Substitutions in a minibinder against a DUF1579 domain-containing protein

The target was a bacterial DUF1579 domain-containing protein: MDTPKPSAGHLLLEKLSGSWEGEETMHPSQWDPKGGVAVGRNKHRVSLGGFALLSDYEQERDGTITFTGHGVYTYDPNEDHYTLHWFDCMGSPPEVFVGGFEGDVLTLAHDGPGMHARMTYDLSTPGIMKGMMEMSPDGAEWKVLFEAVYKRT

The starting binder, our first parent, had this sequence: EEKKILRLGQELFREMAKNAKAAGAKKLSATSLFVFNQEMISSGVLKEPGVTIEDVNAFLDSEDFVSMVTENNVQYFKRTFKELKDKN

Here is the predicted structure of the unmutated complex.
């Protein structure tokens, strides 16, 4: 009896593994002229026999936890893409992001009605994960919501 | 004038609601609510002395808000915004 084995694409998720902490910087906008800063913490572990990476996220501002989330990363070897199922503390139904790696950079996108989002994680520097979240109401004009620099802890 | 930042946050929500409705959605997505959450907190509106928690809750109880979110969403925003405001 052969045990199921993760593909090379599943193993690539290990780049995200570990505990990460760092500063998140909100870009100014017409609704938030000054922007702001927070601390983000991502705890990532490979699970389910290597078929998934589990993520626990928390955001802290001025000593208060302002947001928490949970993500499940998977890989589809038939479509050769990655999927993130995202769950949060606001009580909404989960959301799905889809994308892939370009070298050491993972990009995941969600295309919802009236709101498109794109998350980028750049792992090209050992021990550092650079994050960025972009948004667009129409999928054409993109604005950065925040950027982050996390260090492996 | 002292409540201008609050009005900007309300306009953000209404604009997202308008875009979602135009695209056929009955409620805002979790991603849209994340944007609202981040912009409201980052703007510093919850630290403005001229903005009371009653001002914030008047919006969170309004039809413009409650029609586009779930009851769990309303409870989350009321609790979180009150906690942040009370630290001020």
């Amino acid at each position: 009896m052969d045990t199921p084995k993760p593909s090379a694409g599943h193993l690539l998720l290990e780049k995200l593994s570990g505990s990460w902490e760092g500063e998140e910087t909100m870009h100014p906008s017409q609704w938030d002229p000054k922007g702001g800063v927070a601390v983000g913490r991502n705890k990532h572990r490979v699970s389910l026999g290597g078929f998934a990476l589990l993520s626990d996220y928390e955001q802290e501002r001025d000593g208060t936890i302002t947001f928490t989330g949970h993500g499940v990363y998977t890989y589809d070897p038939n479509e050769d893409h990655y999927t993130l199922h995202w769950f949060d503390c606001m009580g909404s139904p989960p959301e799905v992001f889809v994308g892939g790696f370009e070298g050491d950079v993972l990009t995941l996108a969600h295309d919802g009605p009236g709101m498109h989002a794109r998350m980028t994680y750049d792992l090209s520097t050992p021990g550092i994960m650079k994050g960025m979240m972009e948004m667009s109401p129409d999928g054409a004009e993109w604005k950065v919501l925040f950027e982050a620099v996390y260090k492996r802890t | 004038e002292e409540k201008k930042i609050l009005r900007l946050g309300q306009e953000l929500f209404r604009e997202m609601a308008k875009n979602a409705k135009a695209a056929g959605a009955k409620k805002l997505s979790a991603t849209s609510l994340f944007v609202f959450n981040q912009e409201m907190i980052s703007s510093g509106v919850l630290k403005e002395p001229g903005v009371t928690i009653e001002d914030v809750n008047a919006f969170l109880d309004s039809e413009d808000f409650v029609s586009m979110v779930t009851e769990n969403n309303v409870q989350y925003f009321k609790r979180t915004f009150k906690e942040l405001k009370d630290k001020n």

Every structure and binding outcome here was computed, and none was measured.

1. Should the binder carry L8->E + N19->K + N37->D, the prediction ran, its affinity would fall sharply. Binder L8 and N19, in helix 1, had only brushed the target, as had N37, in helix 2, near target T66, F67 and M90. A charge beside those largely nonpolar residues may have been costly, but with no reliable pose the cause stayed open.

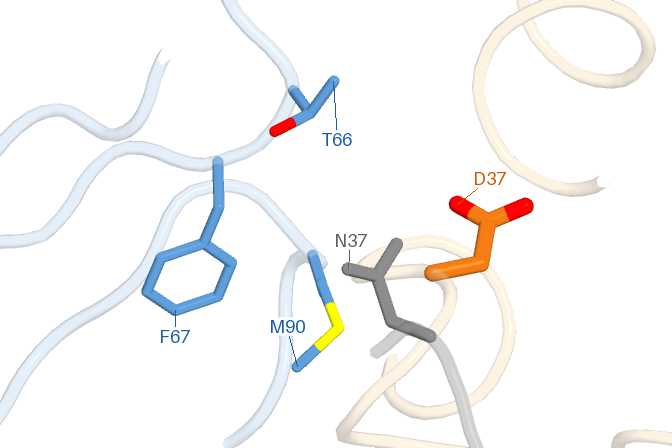
N37->D (old side chain gray, new orange) laid onto the parent's pose, near target T66, F67 and M90 in blue. The close-ups each come from a single predicted structure, whose polar contacts are dashed; the description keeps to bonds found in a majority of the models.

2. Bearing I41->V + Y76->L, the binder was predicted to bind much less strongly. In helix 2, the shorter V41 kept target R61 but lost T66. In helix 5, L76 still lay against target C89 and M90, but had no hydroxyl to bond to the T66 backbone. Binder N37 took up such a bond, apparently without making good the losses.

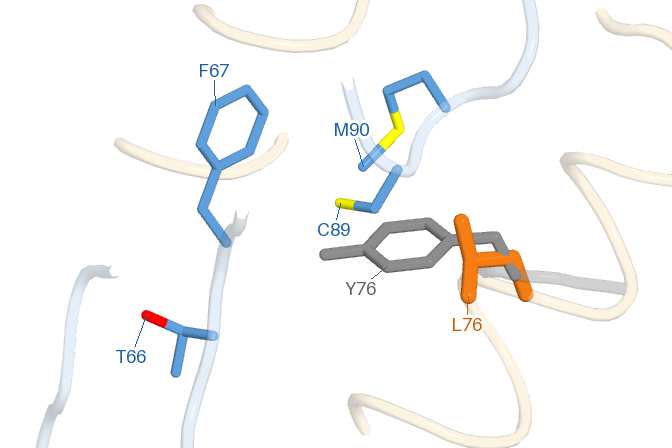
Y76->L with target T66, F67, C89 and M90.

3. Scoring F34->K + L84->Y suggested far poorer binding, with no dependable pose. Binder F34, in helix 2, had nestled among target F67, M133, L145 and F146, while L84, in helix 5, rested on target T64 and T66. Putting a charge into that oily pocket was the likelier problem, though the pair could not be separated.

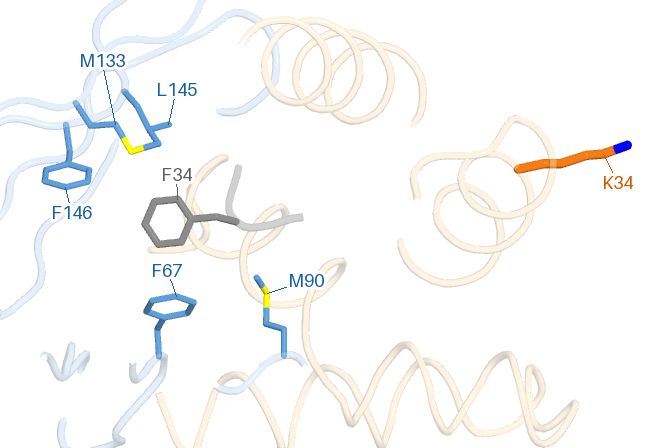
F34->K laid onto the parent's pose, among target F67, M90, M133, L145 and F146.

4. Taken as a whole, the E15->Y + A23->M + L33->M candidate was expected to bind far less tightly than the parent. Binder E15 had hardly met the target, A23 had sat against target P113, and L33 against target M90. Longer side chains may have fitted poorly, but no credible pose emerged to show it.

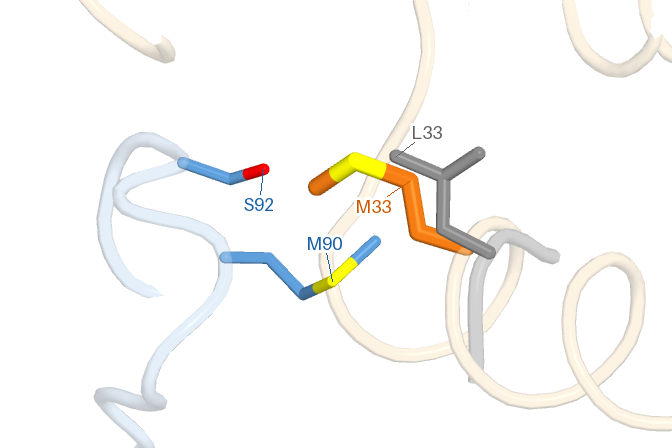
L33->M with target M90 and S92.

5. Checked in silico, S29->Y + Y76->I looked like a large downgrade. Binder S29, in a loop, had only grazed target E95. Isoleucine at 76, like leucine earlier, could not supply tyrosine's hydrogen bond to the target T66 backbone. That shared loss was suggestive, although this candidate could not be placed reliably.

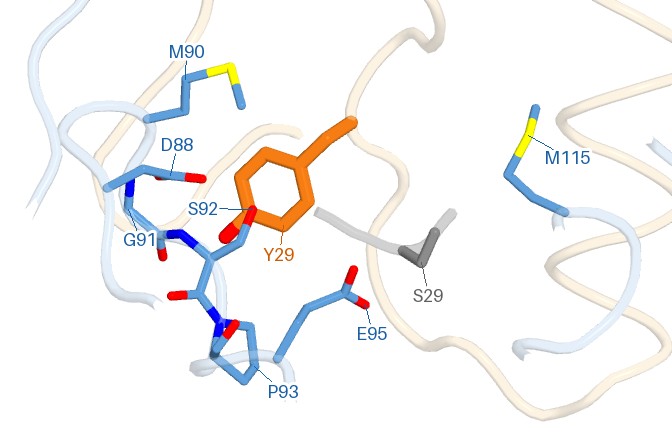
S29->Y laid onto the parent's pose, near target D88, M90, S92, P93 and E95.

6. With F34->H + F77->L, predicted affinity fell steeply, and the pose became uncertain. Histidine offered a smaller, polar ring to the pocket around target F67, and leucine replaced the helix 5 ring that had leaned on target M90. Either could have weakened the hydrophobic packing.

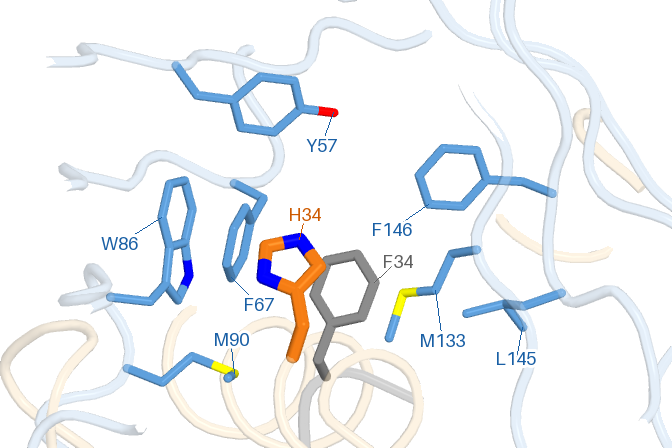
F34->H laid onto the parent's pose, among target F67, M133, L145 and F146.

7. Bearing E15->L + F34->Y, the binder was modelled as binding much less strongly. Its L15 gained a contact with target P137, but Y34 held only F67, letting go of target M133, L145 and F146. Binder T31 and E39 also lost hydrogen bonds. Perhaps the pocket could not comfortably accept even an added hydroxyl.

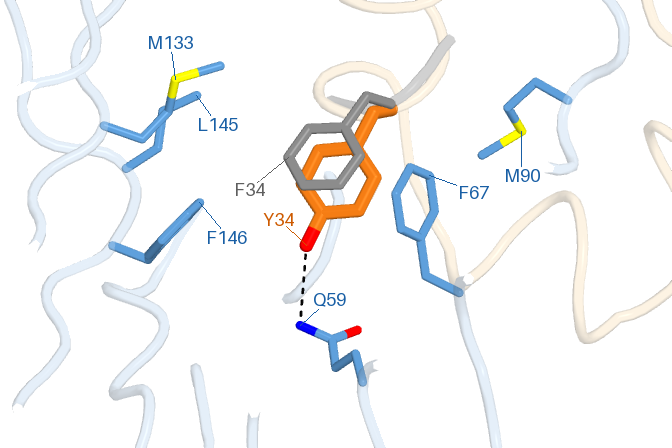
F34->Y with target Q59, F67, M133, L145 and F146.

8. Scoring L8->E + L12->M + N73->D suggested poorer binding. Binder E8 remained marginal, and M12 preserved the packing on target W31. The clearest change came in helix 5, where N73 had hydrogen-bonded to target S92 and the M90 backbone. Aspartate, lacking the amide's donor group, made neither bond, which plausibly contributed.

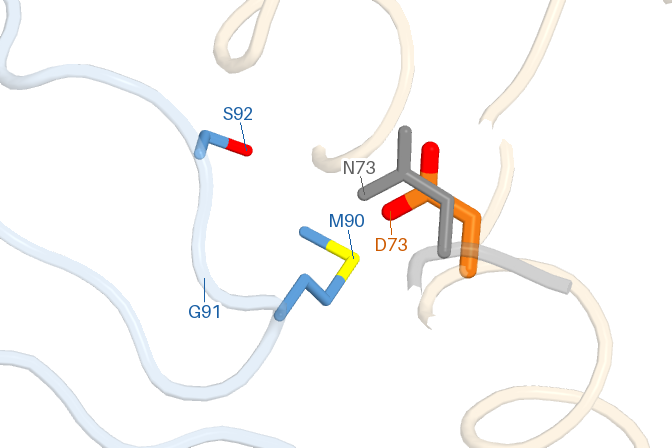
N73->D with target M90, G91 and S92.

9. The Q38->L + Y76->F + F77->Y candidate was expected to bind far less tightly than the parent, and found no convincing pose. Leucine could not reproduce the hydrogen bonds from binder Q38, in helix 2, to target Q59 and R61. Position 76 again lost its hydroxyl, while 77 gained one beside target M90. The missing polar anchors were reasonable suspects.

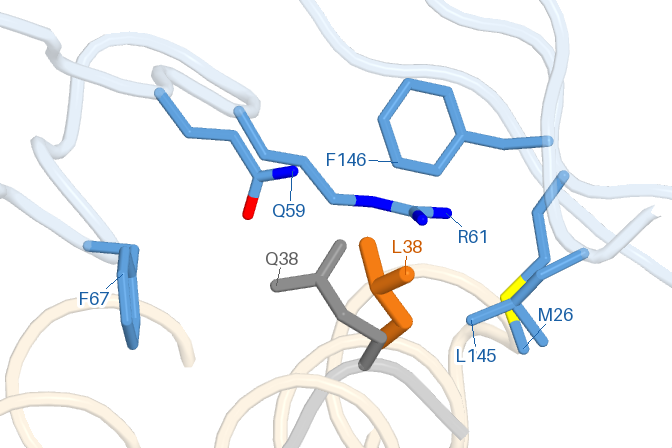
Q38->L with target M26, Q59, R61, F67 and L145.

10. Checked in silico, L33->Y + L84->Y looked like a severe downgrade. The binder's leucines had packed against target M90 and against target T64 and T66, respectively. Bulky rings may have crowded those surfaces, but without a trustworthy pose this remained a guess.

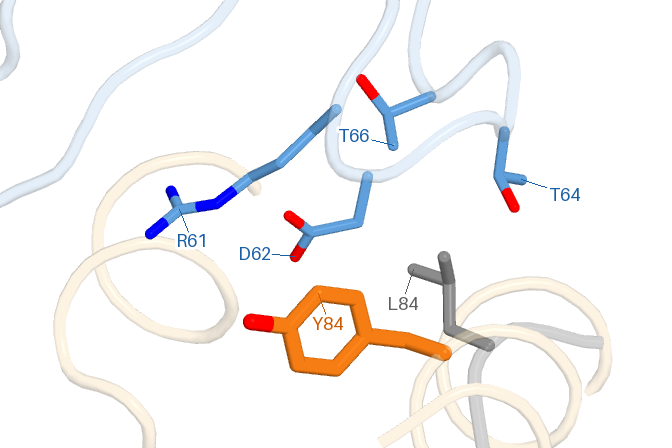
L84->Y with target R61, D62, T64 and T66.

11. With T31->S + E39->H + S42->G, all in helix 2, predicted affinity rose, and this candidate became the parent. Binder S31 kept threonine's hydrogen bonds to target E95, though not its contact with M115. E39 had sat close to the like charge of target D32, whereas H39 packed on target W31 and bonded to its backbone. G42 gave up serine's hydrogen bonds. Relief of the repulsion may have outweighed the losses, though no substitution was tested alone.

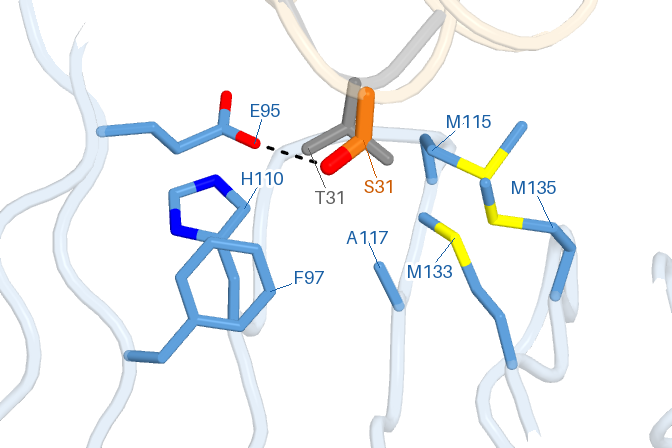
T31->S with target E95, F97, H110 and M115.

12. Bearing A25->P + F34->W, the binder was predicted to bind far less strongly, with no secure pose. Its A25, in a loop, had rested on target P113. Proline may have strained that loop, or tryptophan may have overfilled the pocket that phenylalanine had occupied.

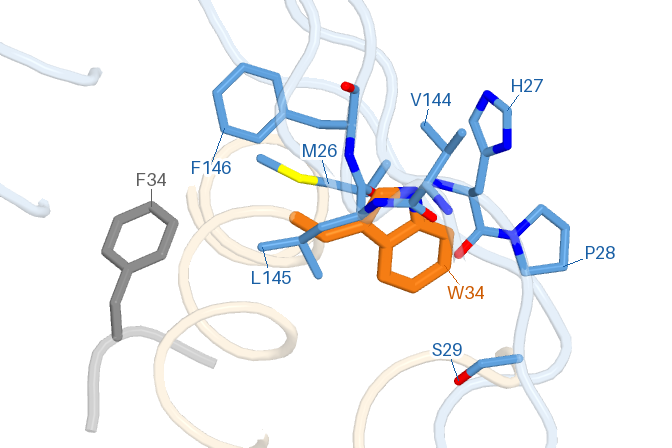
F34->W laid onto the parent's pose, near target M26, H27, P28, L145 and F146.

13. Scoring H39->I + N73->Q suggested better binding, and both were carried forward. Binder I39 traded histidine's hydrogen bond for broader packing on target M26, W31, D32 and L145, a largely hydrophobic patch suited to isoleucine. Q73 kept the bond to target S92 and packed on M90 instead of bonding to its backbone. Binder L8 also reached target P33. Improved packing probably helped, but the credit could not be divided.

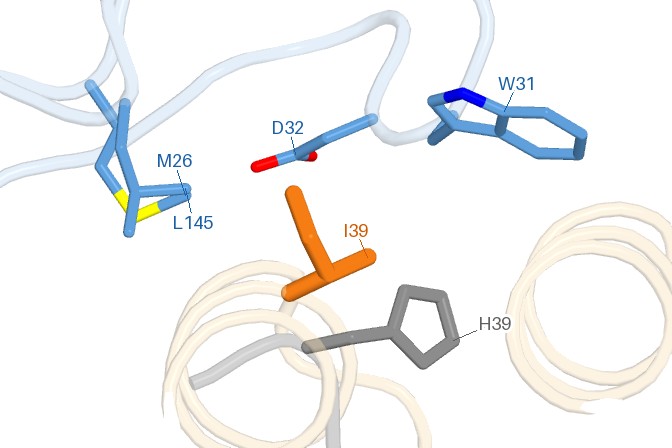
H39->I with target M26, W31, D32 and L145.

14. The S31->V + L84->M candidate was expected to bind less tightly than the parent. Binder V31 packed on target E95, F97 and H110, but its side-chain and backbone hydrogen bonds to E95 were gone. M84 touched the same target threonines as leucine had, so the lost bonds seemed the likelier cause.

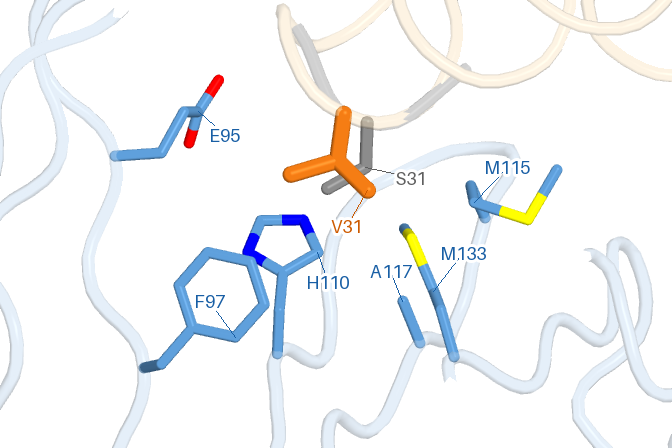
S31->V with target E95, F97, H110 and M115.

15. Checked in silico, S31->F + L33->V looked like a wash, and the parent stayed. Binder F31 lacked a hydroxyl, yet kept the backbone bond to target E95 and spread over target M115, A117, M133 and M135. V33 still met target M90. The new packing may have offset the lost side-chain bond and the contacts shed by binder S32, V35 and I39.

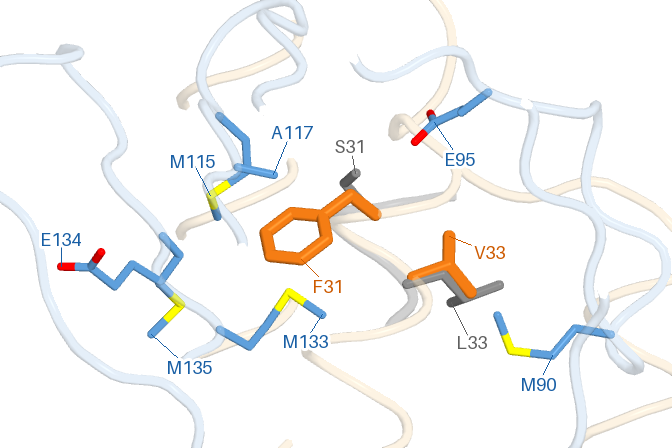
S31->F + L33->V with target M90, E95, M115, A117, M133 and M135.

16. With A30->H + K47->R + K87->T, predicted affinity fell. Binder R47 preserved the loop's salt bridge to target D62, and T87 bonded to target T64 instead of the G63 backbone. H30, in helix 2, gained hydrogen bonds to target D88 and E95, but the backbone bonds from binder positions 30 and 31 to E95 disappeared. Those may have mattered more than the additions.

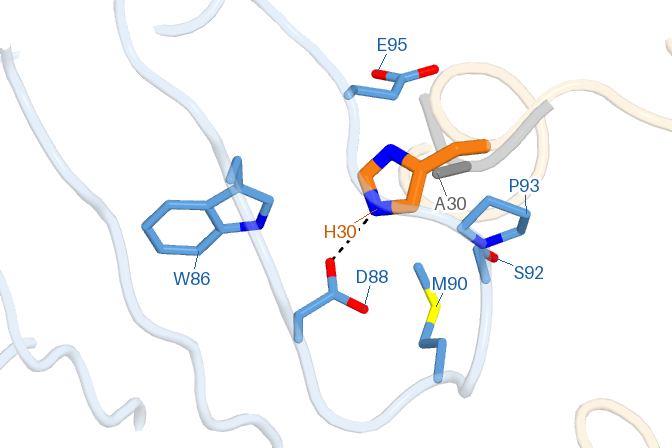
A30->H with target D88, M90, S92 and E95.

17. Bearing S32->Y + T80->N, the binder was modelled as binding much less strongly. Its Y32, in helix 2, bonded to the target G114 backbone and packed on M115 and M135, but binder M16 and V35 lost their hold on M115. In helix 5, N80 largely gave up threonine's contact with target T66. The large ring may have displaced useful neighbours.

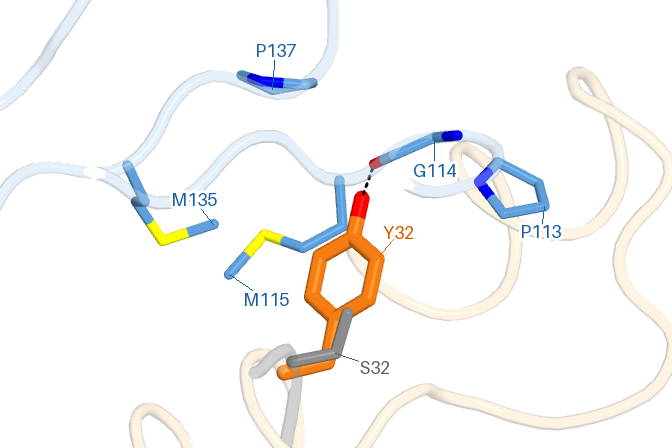
S32->Y with target P113, G114, M115, M135 and P137.

18. Scoring A30->K + F34->Y + L84->A suggested far poorer binding. Binder K30 formed a salt bridge with target D88 and retained the backbone bond to E95. Y34 kept its pocket contacts this time, while the short A84 lost target T64 and T66. That gap, or the cost of burying a hydroxyl, could have contributed, but the contacts did not fully explain so large a drop.

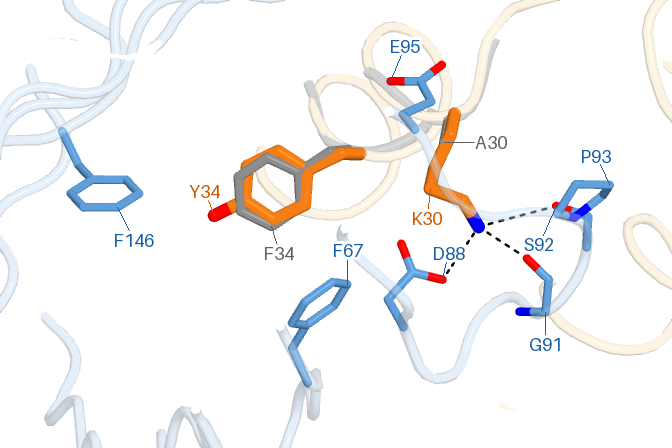
A30->K + F34->Y with target F67, D88, E95 and F146.

The best design overall was candidate 13, which differed from the start by T31->S + E39->I + S42->G + N73->Q and had a confidently predicted interface: EEKKILRLGQELFREMAKNAKAAGAKKLSASSLFVFNQIMIGSGVLKEPGVTIEDVNAFLDSEDFVSMVTENQVQYFKRTFKELKDKN

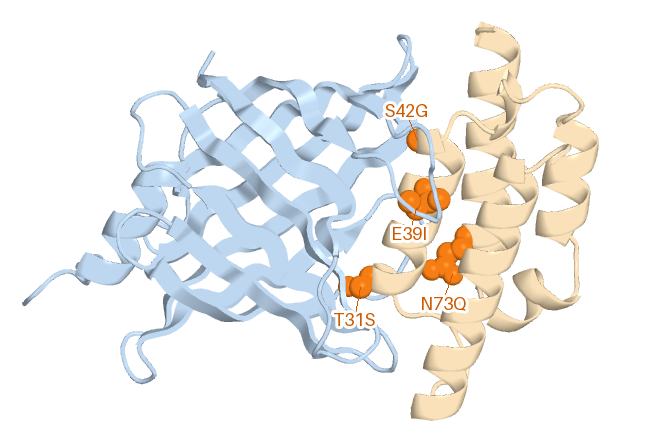
The final complex, with the target pale blue, the binder pale orange and the side chains that differ from the start as orange spheres.

So what did this target want? Substitutions always came in groups, so these preferences were inferred. The predictions favored a binder helix 2 with phenylalanine at 34, filling the pocket of target F67, M133, L145 and F146. Every candidate with a charged, polar or larger residue there fared much worse. They also favored a hydrogen-bonding glutamine at 38 for target Q59 and R61, and isoleucine at 39 against target M26 and W31, rather than an acid beside D32. Small residues at binder 30 and 31 suited the backbone bonds to target E95, although a phenylalanine at 31 that preserved its bond was tolerated.

In binder helix 5, the predictions favored a neutral amide at 73 for target S92, tyrosine at 76 with its hydroxyl on the target T66 backbone, and phenylalanine at 77 against target M90, with T80 and L84 covering the target's threonines. They argued against bulky rings at binder 32, 33 and 84, and against new side-chain contacts gained at the expense of the backbone bonds to target E95.